The target is a manganese transport regulator from Bacillota bacteria, and the sequence shown may be just one domain of it.

Target: MKIYASGEDYLEAILMLQKKNGMVRSIDLARHMEVSKPSVSHAVKTLREGGFLTMDEDYCLHLTEVGREVAEKIYERHRFFTEQLVASGVDLETAEQEACRMEHAISEDSFQKLKEKVHGTD

Its site is largely helical, with nonpolar side chains lying among several acidic ones, and it takes in two loop segments, one near the N-terminus. The binder is a 121-residue nanobody, numbered sequentially rather than by an antibody scheme.

Starting binder: QVQLQESGGGLVQPGGSLRLSCAASGRTISTDDVSWFRQAPGKEREFVATALGFSGRAFYADSVQGRFTVSRDNAKNTVYLQMNSLKPEDTAVYYCAIIDLSSRPGAPLYWGQGTQVTVSS

The predicted pose of the binder on its target:
Amino acid sequence: MKIYASGEDYLEAILMLQKKNGMVRSIDLARHMEVSKPSVSHAVKTLREGGFLTMDEDYCLHLTEVGREVAEKIYERHRFFTEQLVASGVDLETAEQEACRMEHAISEDSFQKLKEKVHGTD
Amino acid sequence: QVQLQESGGGLVQPGGSLRLSCAASGRTISTDDVSWFRQAPGKEREFVATALGFSGRAFYADSVQGRFTVSRDNAKNTVYLQMNSLKPEDTAVYYCAIIDLSSRPGAPLYWGQGTQVTVSS
Repeated sequence: MKIYASGEDYLEAILMLQKKNGMVRSIDLARHMEVSKPSVSHAVKTLREGGFLTMDEDYCLHLTEVGREVAEKIYERHRFFTEQLVASGVDLETAEQEACRMEHAISEDSFQKLKEKVHGTD
Repeated sequence: QVQLQESGGGLVQPGGSLRLSCAASGRTISTDDVSWFRQAPGKEREFVATALGFSGRAFYADSVQGRFTVSRDNAKNTVYLQMNSLKPEDTAVYYCAIIDLSSRPGAPLYWGQGTQVTVSS
């Protein structure tokens, strides 16, 4: 059902797949993200040109330092929102879907303030 | 209608400094990731630096570490590359590029036209 993905979605997916499987190729992204192969090919091309990804001679994708910084940040937001939603009684499947939308909608300033309120009230 | 225009290039002696500007029109770039690349004749384009929009954190190629600094002025919709201690190997056409990683679909990537930097005695 998921038809459209952002550059941040691709970088996060590469990070997650690398953690899970160790190796990531474009076909793995297409399956994981449920997006078309042409869409993946285009996004990978622009992310490589932009300095966020490299592709080795075995066609495996690797995050650059810049790409990893972005991916780790989006992943942090995903985990945070999923955890808060589950803690509030939302079932895991719904929590992950909603976290996925929330992680891209929030400004960094707002996220840090929310995170500080939840974690920094010790 | 997104346009990027680099300026500030020129001829400079080794050890000198230049500041490149990348002025954007057709979109506000305050949250975009902005990168600088360079290409010398007969070589592939190489990464120079990135300023991330979400954090302001900057990244640099090893070859320019400590000599180049990126910055942005969101009020002017402009990013800068301050280049100090220039060397002959820094001679290249410098390009700015912006990418909107939050856009759906994809990751729209926009390029400037380039500005020539020549470091020569």

All structures and binding outcomes here are computed predictions, and none has been checked by experiment.

At the outset, the binder's CDR2 lies against the target helix carrying E65, V66, E69, V70 and K73. CDR3 runs along target Y4 to D9 and also reaches T46 to F52, where CDR1 and framework F37 join in. Each design below makes one or two swaps in the working design, the best so far, which begins as this starting binder.

We begin with A107G in CDR3. Its predicted affinity is far lower than the working design's. Binder A107 rests against target L47 and makes a backbone hydrogen bond to T46, whereas glycine holds no lasting contact. The loop also rearranges, with binder L101 and R104 losing hydrogen bonds to the target's N-terminal segment while S103 gains one. Removing the methyl group may loosen the loop in this setting. The swap is dropped.

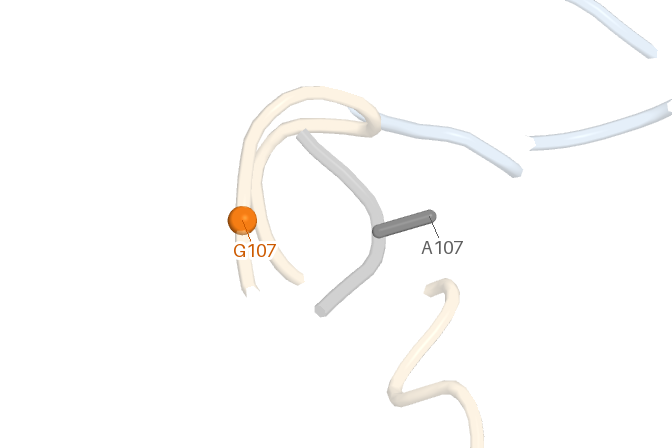
A107G, with the old binder laid onto the new pose and no target residue near enough to draw; close-ups show old side chains in gray, new ones in orange and target residues in blue. Only one of the repeated predictions is pictured each time, with dashes for its possible hydrogen bonds; a bond that most other predictions lack is treated as absent in the text.

The next design pairs S103A with A107G, both in CDR3. One would expect it to bind more tightly than the working design. Position 103 only grazes target A5 to G7 as either residue, and G107 again gives up the contact with L47. Binder F54 gains packing against target E108, although other contacts disappear. Since A107G alone fares badly, alanine at 103 probably changes how the loop accommodates glycine. Both swaps enter the working design.

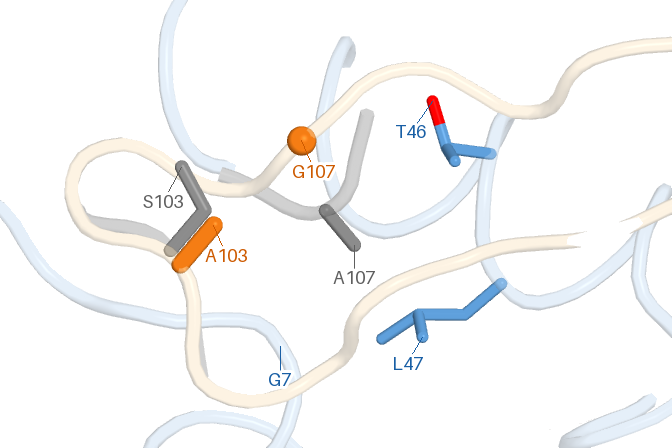
S103A and A107G, with target G7, T46 and L47.

F59I, in CDR2, is predicted to make binding no different. Isoleucine covers the same target residues as phenylalanine: E65, V66 and E69. This suggests that nonpolar bulk serves here with or without an aromatic ring. The working design keeps F59.

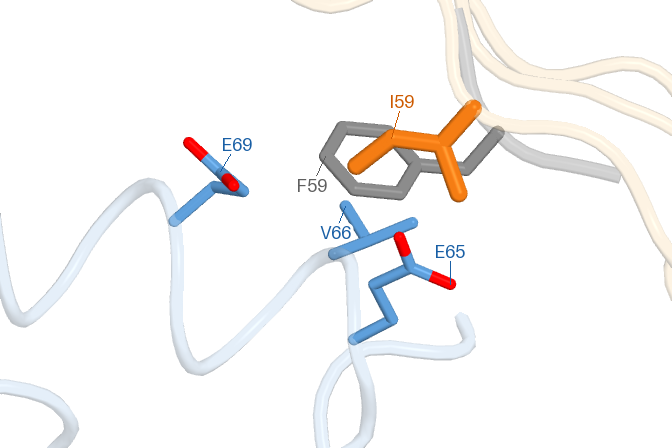
F59I, with target E65, V66 and E69.

Now take A103L with P105I in CDR3. The modelled affinity is far lower than the working design's. Leucine, like alanine, hardly meets the target. Binder P105 lies against target Y4, but isoleucine settles among G7, Y10, A43, T46 and L47. Meanwhile binder R104 loses its salt bridge to target D9, and G106 its backbone hydrogen bond to A5. The new packing seems to come at the price of displacing the loop. Neither swap is kept.

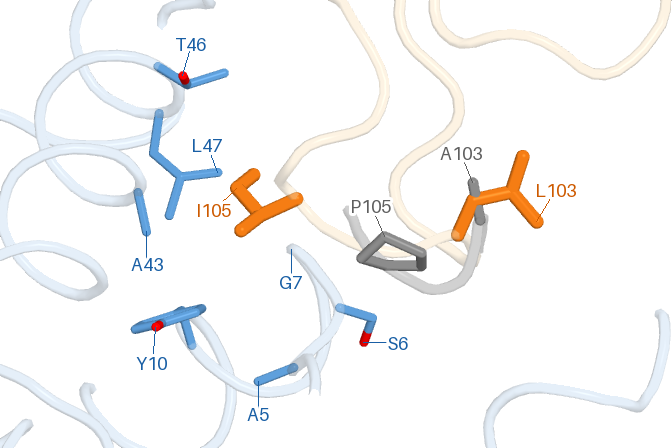
A103L and P105I, with the old binder laid onto the new pose, near target A5 to G7, Y10, A43, T46 and L47.

With S55N in CDR2, one would expect tighter binding than the working design offers. Serine has no stable contact, while the longer asparagine hydrogen-bonds to target E69. An amide is a good donor to a carboxylate, and because no other contact is lost, this bond is the likely source of the gain. N55 joins the working design.

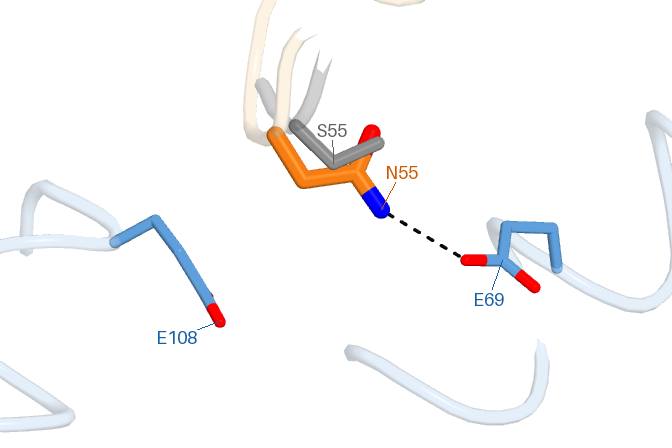
S55N, with target E69 and E108.

S35K in CDR1 and S102T in CDR3 together make the binder worse by prediction. Binder S35 only skims target G50, whereas lysine hydrogen-bonds to that backbone and leans on G50 and F52. Position 102 stays marginal beside target S6 and E8. Binder D33 regains target F52, but L52 loses V66. Burying a charge near nonpolar surface could be costly, though neither swap is tested alone. Both are discarded.

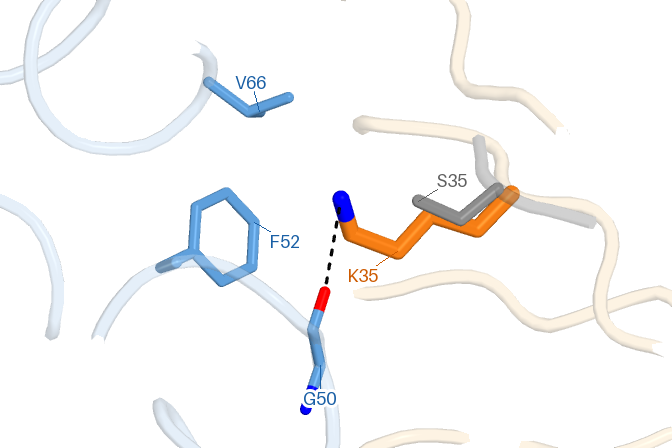
S35K, with target G50, F52 and V66.

For A58T in CDR2, the computed affinity appears the same as the working design's. Neither residue holds a contact with the target, so the added bulk and hydroxyl presumably have little to act on. A58 stays.

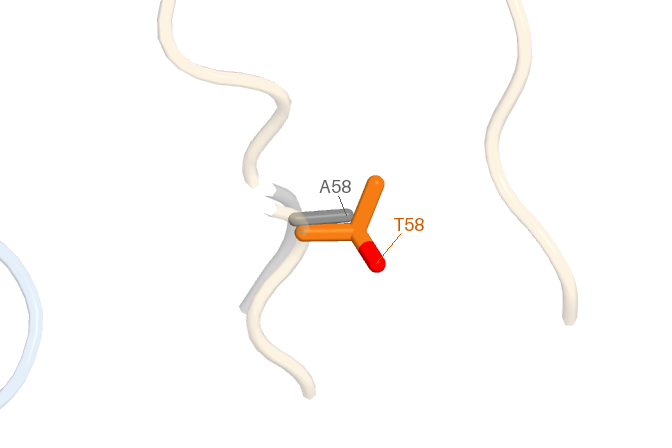
A58T, with no target residue near enough to draw.

One would expect P108E, in CDR3, to bind about as tightly as the working design. The proline has no persistent contact, and glutamate merely brushes target T46. Nearby gains and losses may cancel: binder L109 picks up target T46, for example, while binder R104 loses its hydrogen bond to target H104. The swap is not adopted.

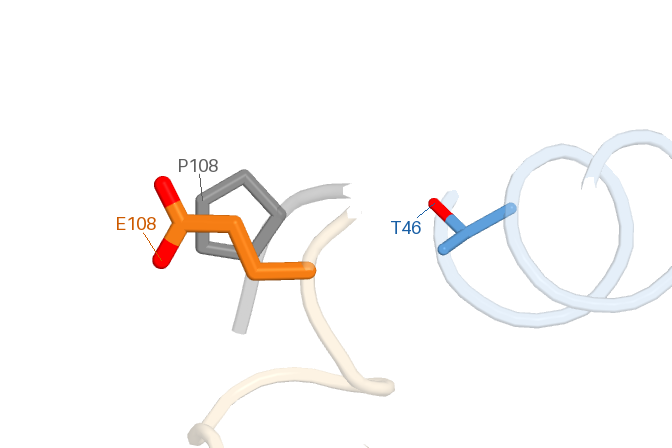
P108E in the binder, with target T46.

F54Y in CDR2 with R104S in CDR3 is predicted to weaken binding. Tyrosine keeps phenylalanine's packing on target K73 and E108, and hydrogen-bonds to E69 instead of resting on it. Serine makes a backbone hydrogen bond to target G7, but gives up arginine's salt bridge to D9, hydrogen bond to H104 and packing on S6. That loss is the likelier cause, though the pair cannot be separated. Neither carries forward.

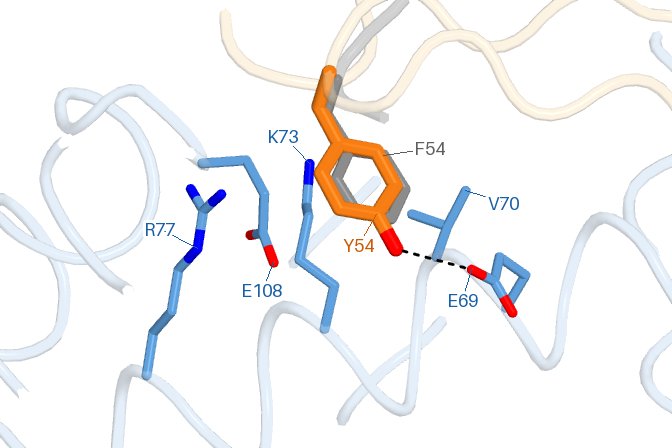
F54Y, with target E69, V70, K73, R77 and E108.

Consider R57E in CDR2. Its predicted affinity is far below the working design's. Arginine lies along target E69 and forms a salt bridge with it, while glutamate puts a negative charge next to that same carboxylate. Binder L52 and F54 also lose packing on this helix. Attraction has become repulsion, which probably unsettles the surrounding loop. R57 is retained.

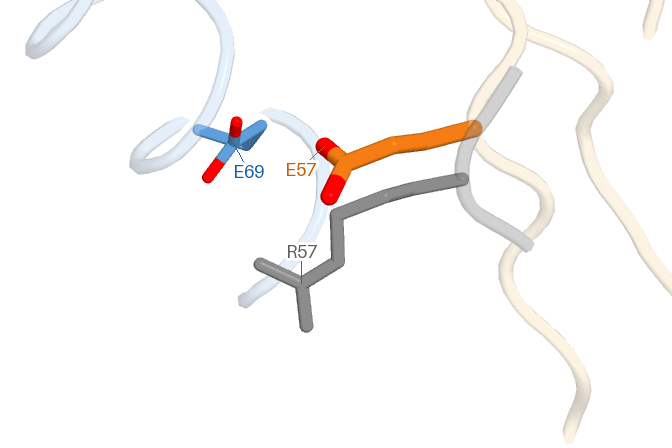
R57E, with target E69.

Combining F54A in CDR2 with G107F in CDR3, one would expect binding much like the working design's. Alanine surrenders the ring's packing on target E69, K73 and E108. Phenylalanine at 107, where glycine scarcely reaches target T46, fills the space among S6, G7, Y10, A43, T46 and L47. A gain in one loop may offset a loss in the other, or both effects may be small. The working design is unchanged.

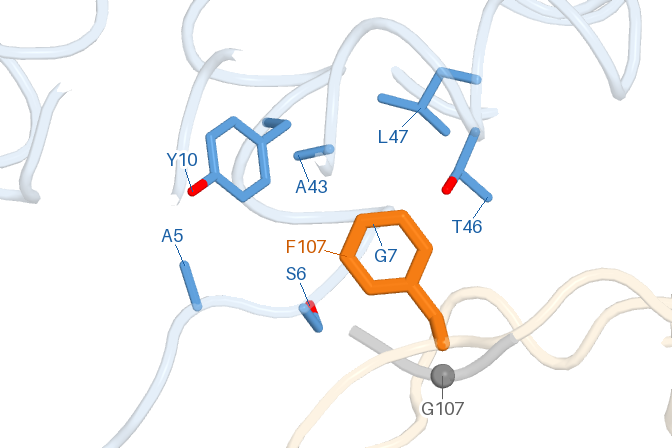
G107F, with target A5 to G7, Y10, A43, T46 and L47.

N55R in CDR2 plus S102K in CDR3 makes for poorer predicted binding. Arginine trades asparagine's hydrogen bond to target E69 for salt bridges with E76 and E108. Lysine, replacing a barely engaged serine, pairs with target E8 and bonds to the H104 backbone, but sits near the positive R77. Binder L52 loses target V66 and V70, and R57 its packing on E69. The new salt bridges apparently fail to repay these costs, and both swaps are dropped.

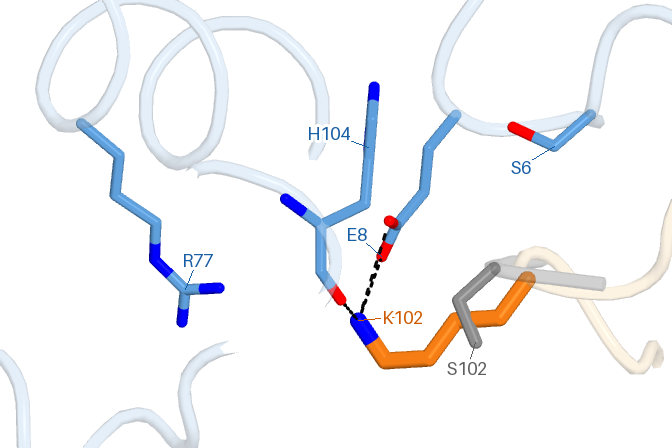
S102K, with target S6, E8, R77 and H104.

Next come N55D in CDR2 and L109Q in CDR3. The computed affinity is far lower than the working design's. No reliable pose emerges, so we can reason only from the old contacts. Aspartate would replace a hydrogen-bond donor with a negative charge beside target E69, and glutamine would put a polar group where leucine covers E49 and G50. Either could be responsible, and neither is kept.

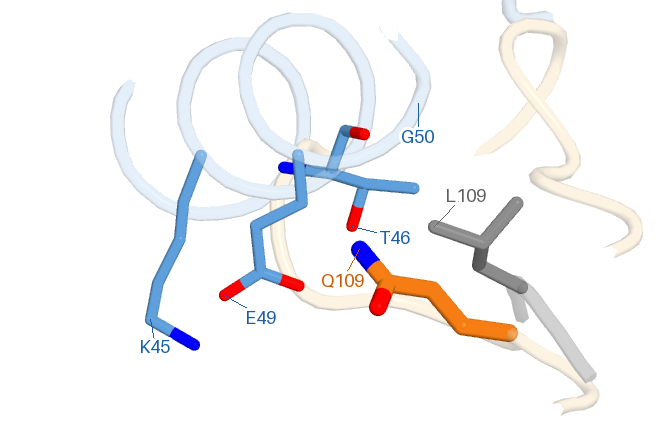
L109Q, with the variant laid onto the earlier pose, near target K45, T46, E49 and G50.

One would expect F59Y, in CDR2, to bind more weakly than the working design. Tyrosine preserves the packing on target E65, V66 and E69 and adds a hydrogen bond to E69, but binder L52 loses target V70. That loss also occurs with the neutral F59I, so the contacts do not explain the drop. Perhaps the hydroxyl is costly to strip of water. F59 remains.

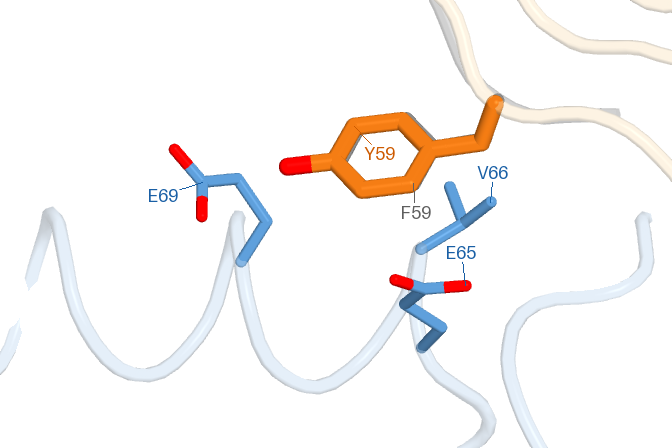
F59Y, with target E65, V66 and E69.

D33T in CDR1 with G106S in CDR3 leaves predicted binding about the same. Threonine sits against target F52, which aspartate only grazes. Serine keeps glycine's backbone hydrogen bond to target A5 and adds packing on S6. Binder L52 and F54 each lose some packing, possibly cancelling those gains. The swaps are not carried forward.

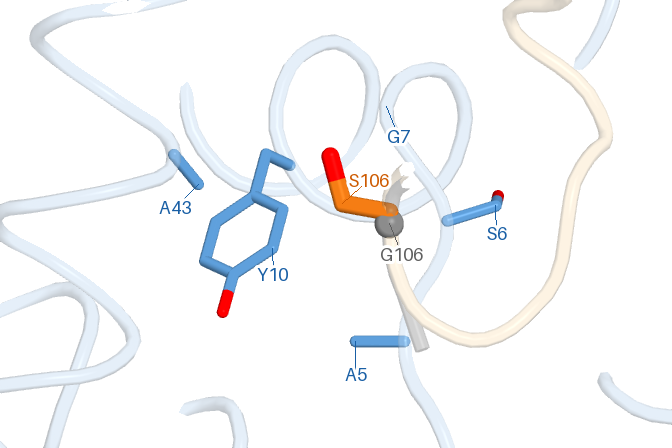
G106S, with target A5, S6, G7, Y10 and A43.

For L101D with R104K, both in CDR3, the modelled affinity is far lower than the working design's. The variant cannot be placed on the target with confidence. Binder L101 normally nestles against target G7, E8, F52 and V70, with backbone hydrogen bonds to G7 and E8. Aspartate would bring charge into a partly nonpolar spot beside an acid. Lysine keeps arginine's charge but lacks its broad hydrogen-bonding head. L101D is the stronger suspect, though it is not tested alone. Both are rejected.

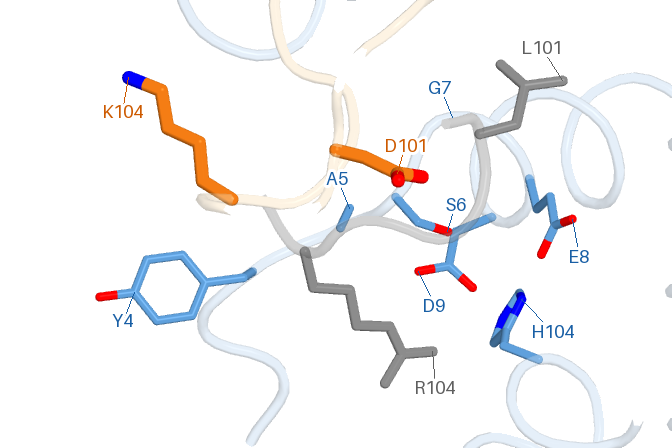
L101D and R104K, with the variant laid onto the earlier pose, near target Y4 to D9 and H104.

A103S returns a CDR3 position to its starting residue, and one would expect weaker binding than with the working design. Both side chains make only glancing contact around target S6 and G7, yet with serine, binder R104 loses its hydrogen bond to target H104. This single swap supports a role for alanine, probably through loop shape. A103 stays.

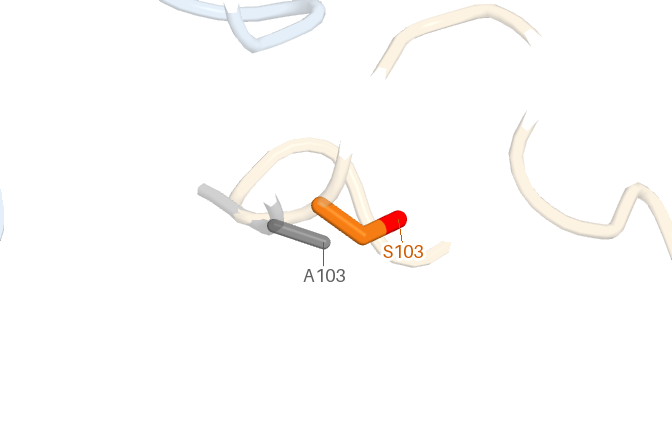
A103S, with no target residue near enough to draw.

The best design overall carries S55N, S103A and A107G. It has a confidently modelled interface and is predicted to bind far better than the starting binder.

Final binder: QVQLQESGGGLVQPGGSLRLSCAASGRTISTDDVSWFRQAPGKEREFVATALGFNGRAFYADSVQGRFTVSRDNAKNTVYLQMNSLKPEDTAVYYCAIIDLSARPGGPLYWGQGTQVTVSS

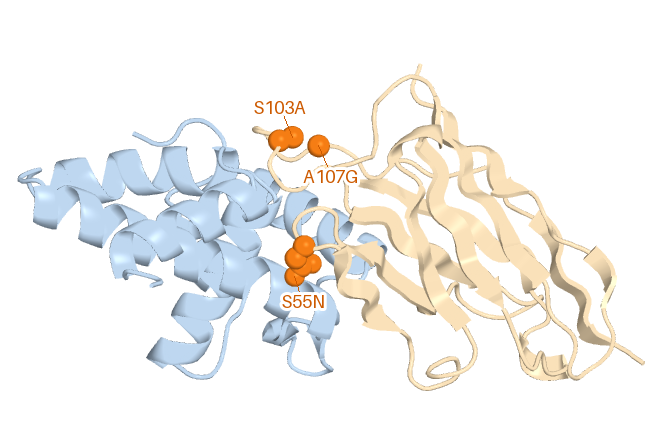
The whole final complex, with the target pale blue, the binder pale orange and side chains that differ from the start as orange spheres.

What does this target want from a binder? Around target E69, the predictions favor a positive side chain at binder 57 and a neutral hydrogen-bond donor, asparagine, at 55. They favor nonpolar cover for the same helix, with phenylalanine or isoleucine at 59 preferred to tyrosine, alongside binder L52 and F54.

In CDR3, they favor keeping leucine at 101 against target F52 and V70, arginine at 104 for target D9, and leucine at 109 over target G50, although that evidence comes from paired swaps. Alanine is preferred at 103 when glycine occupies 107, and P105 is best left in place on present evidence. Binder 58 and 108 tolerate the swaps tried.

Above all, the predictions argue against placing acids next to the target's acidic residues, and against adding bulk or polar bonds that disturb contacts the loops already hold.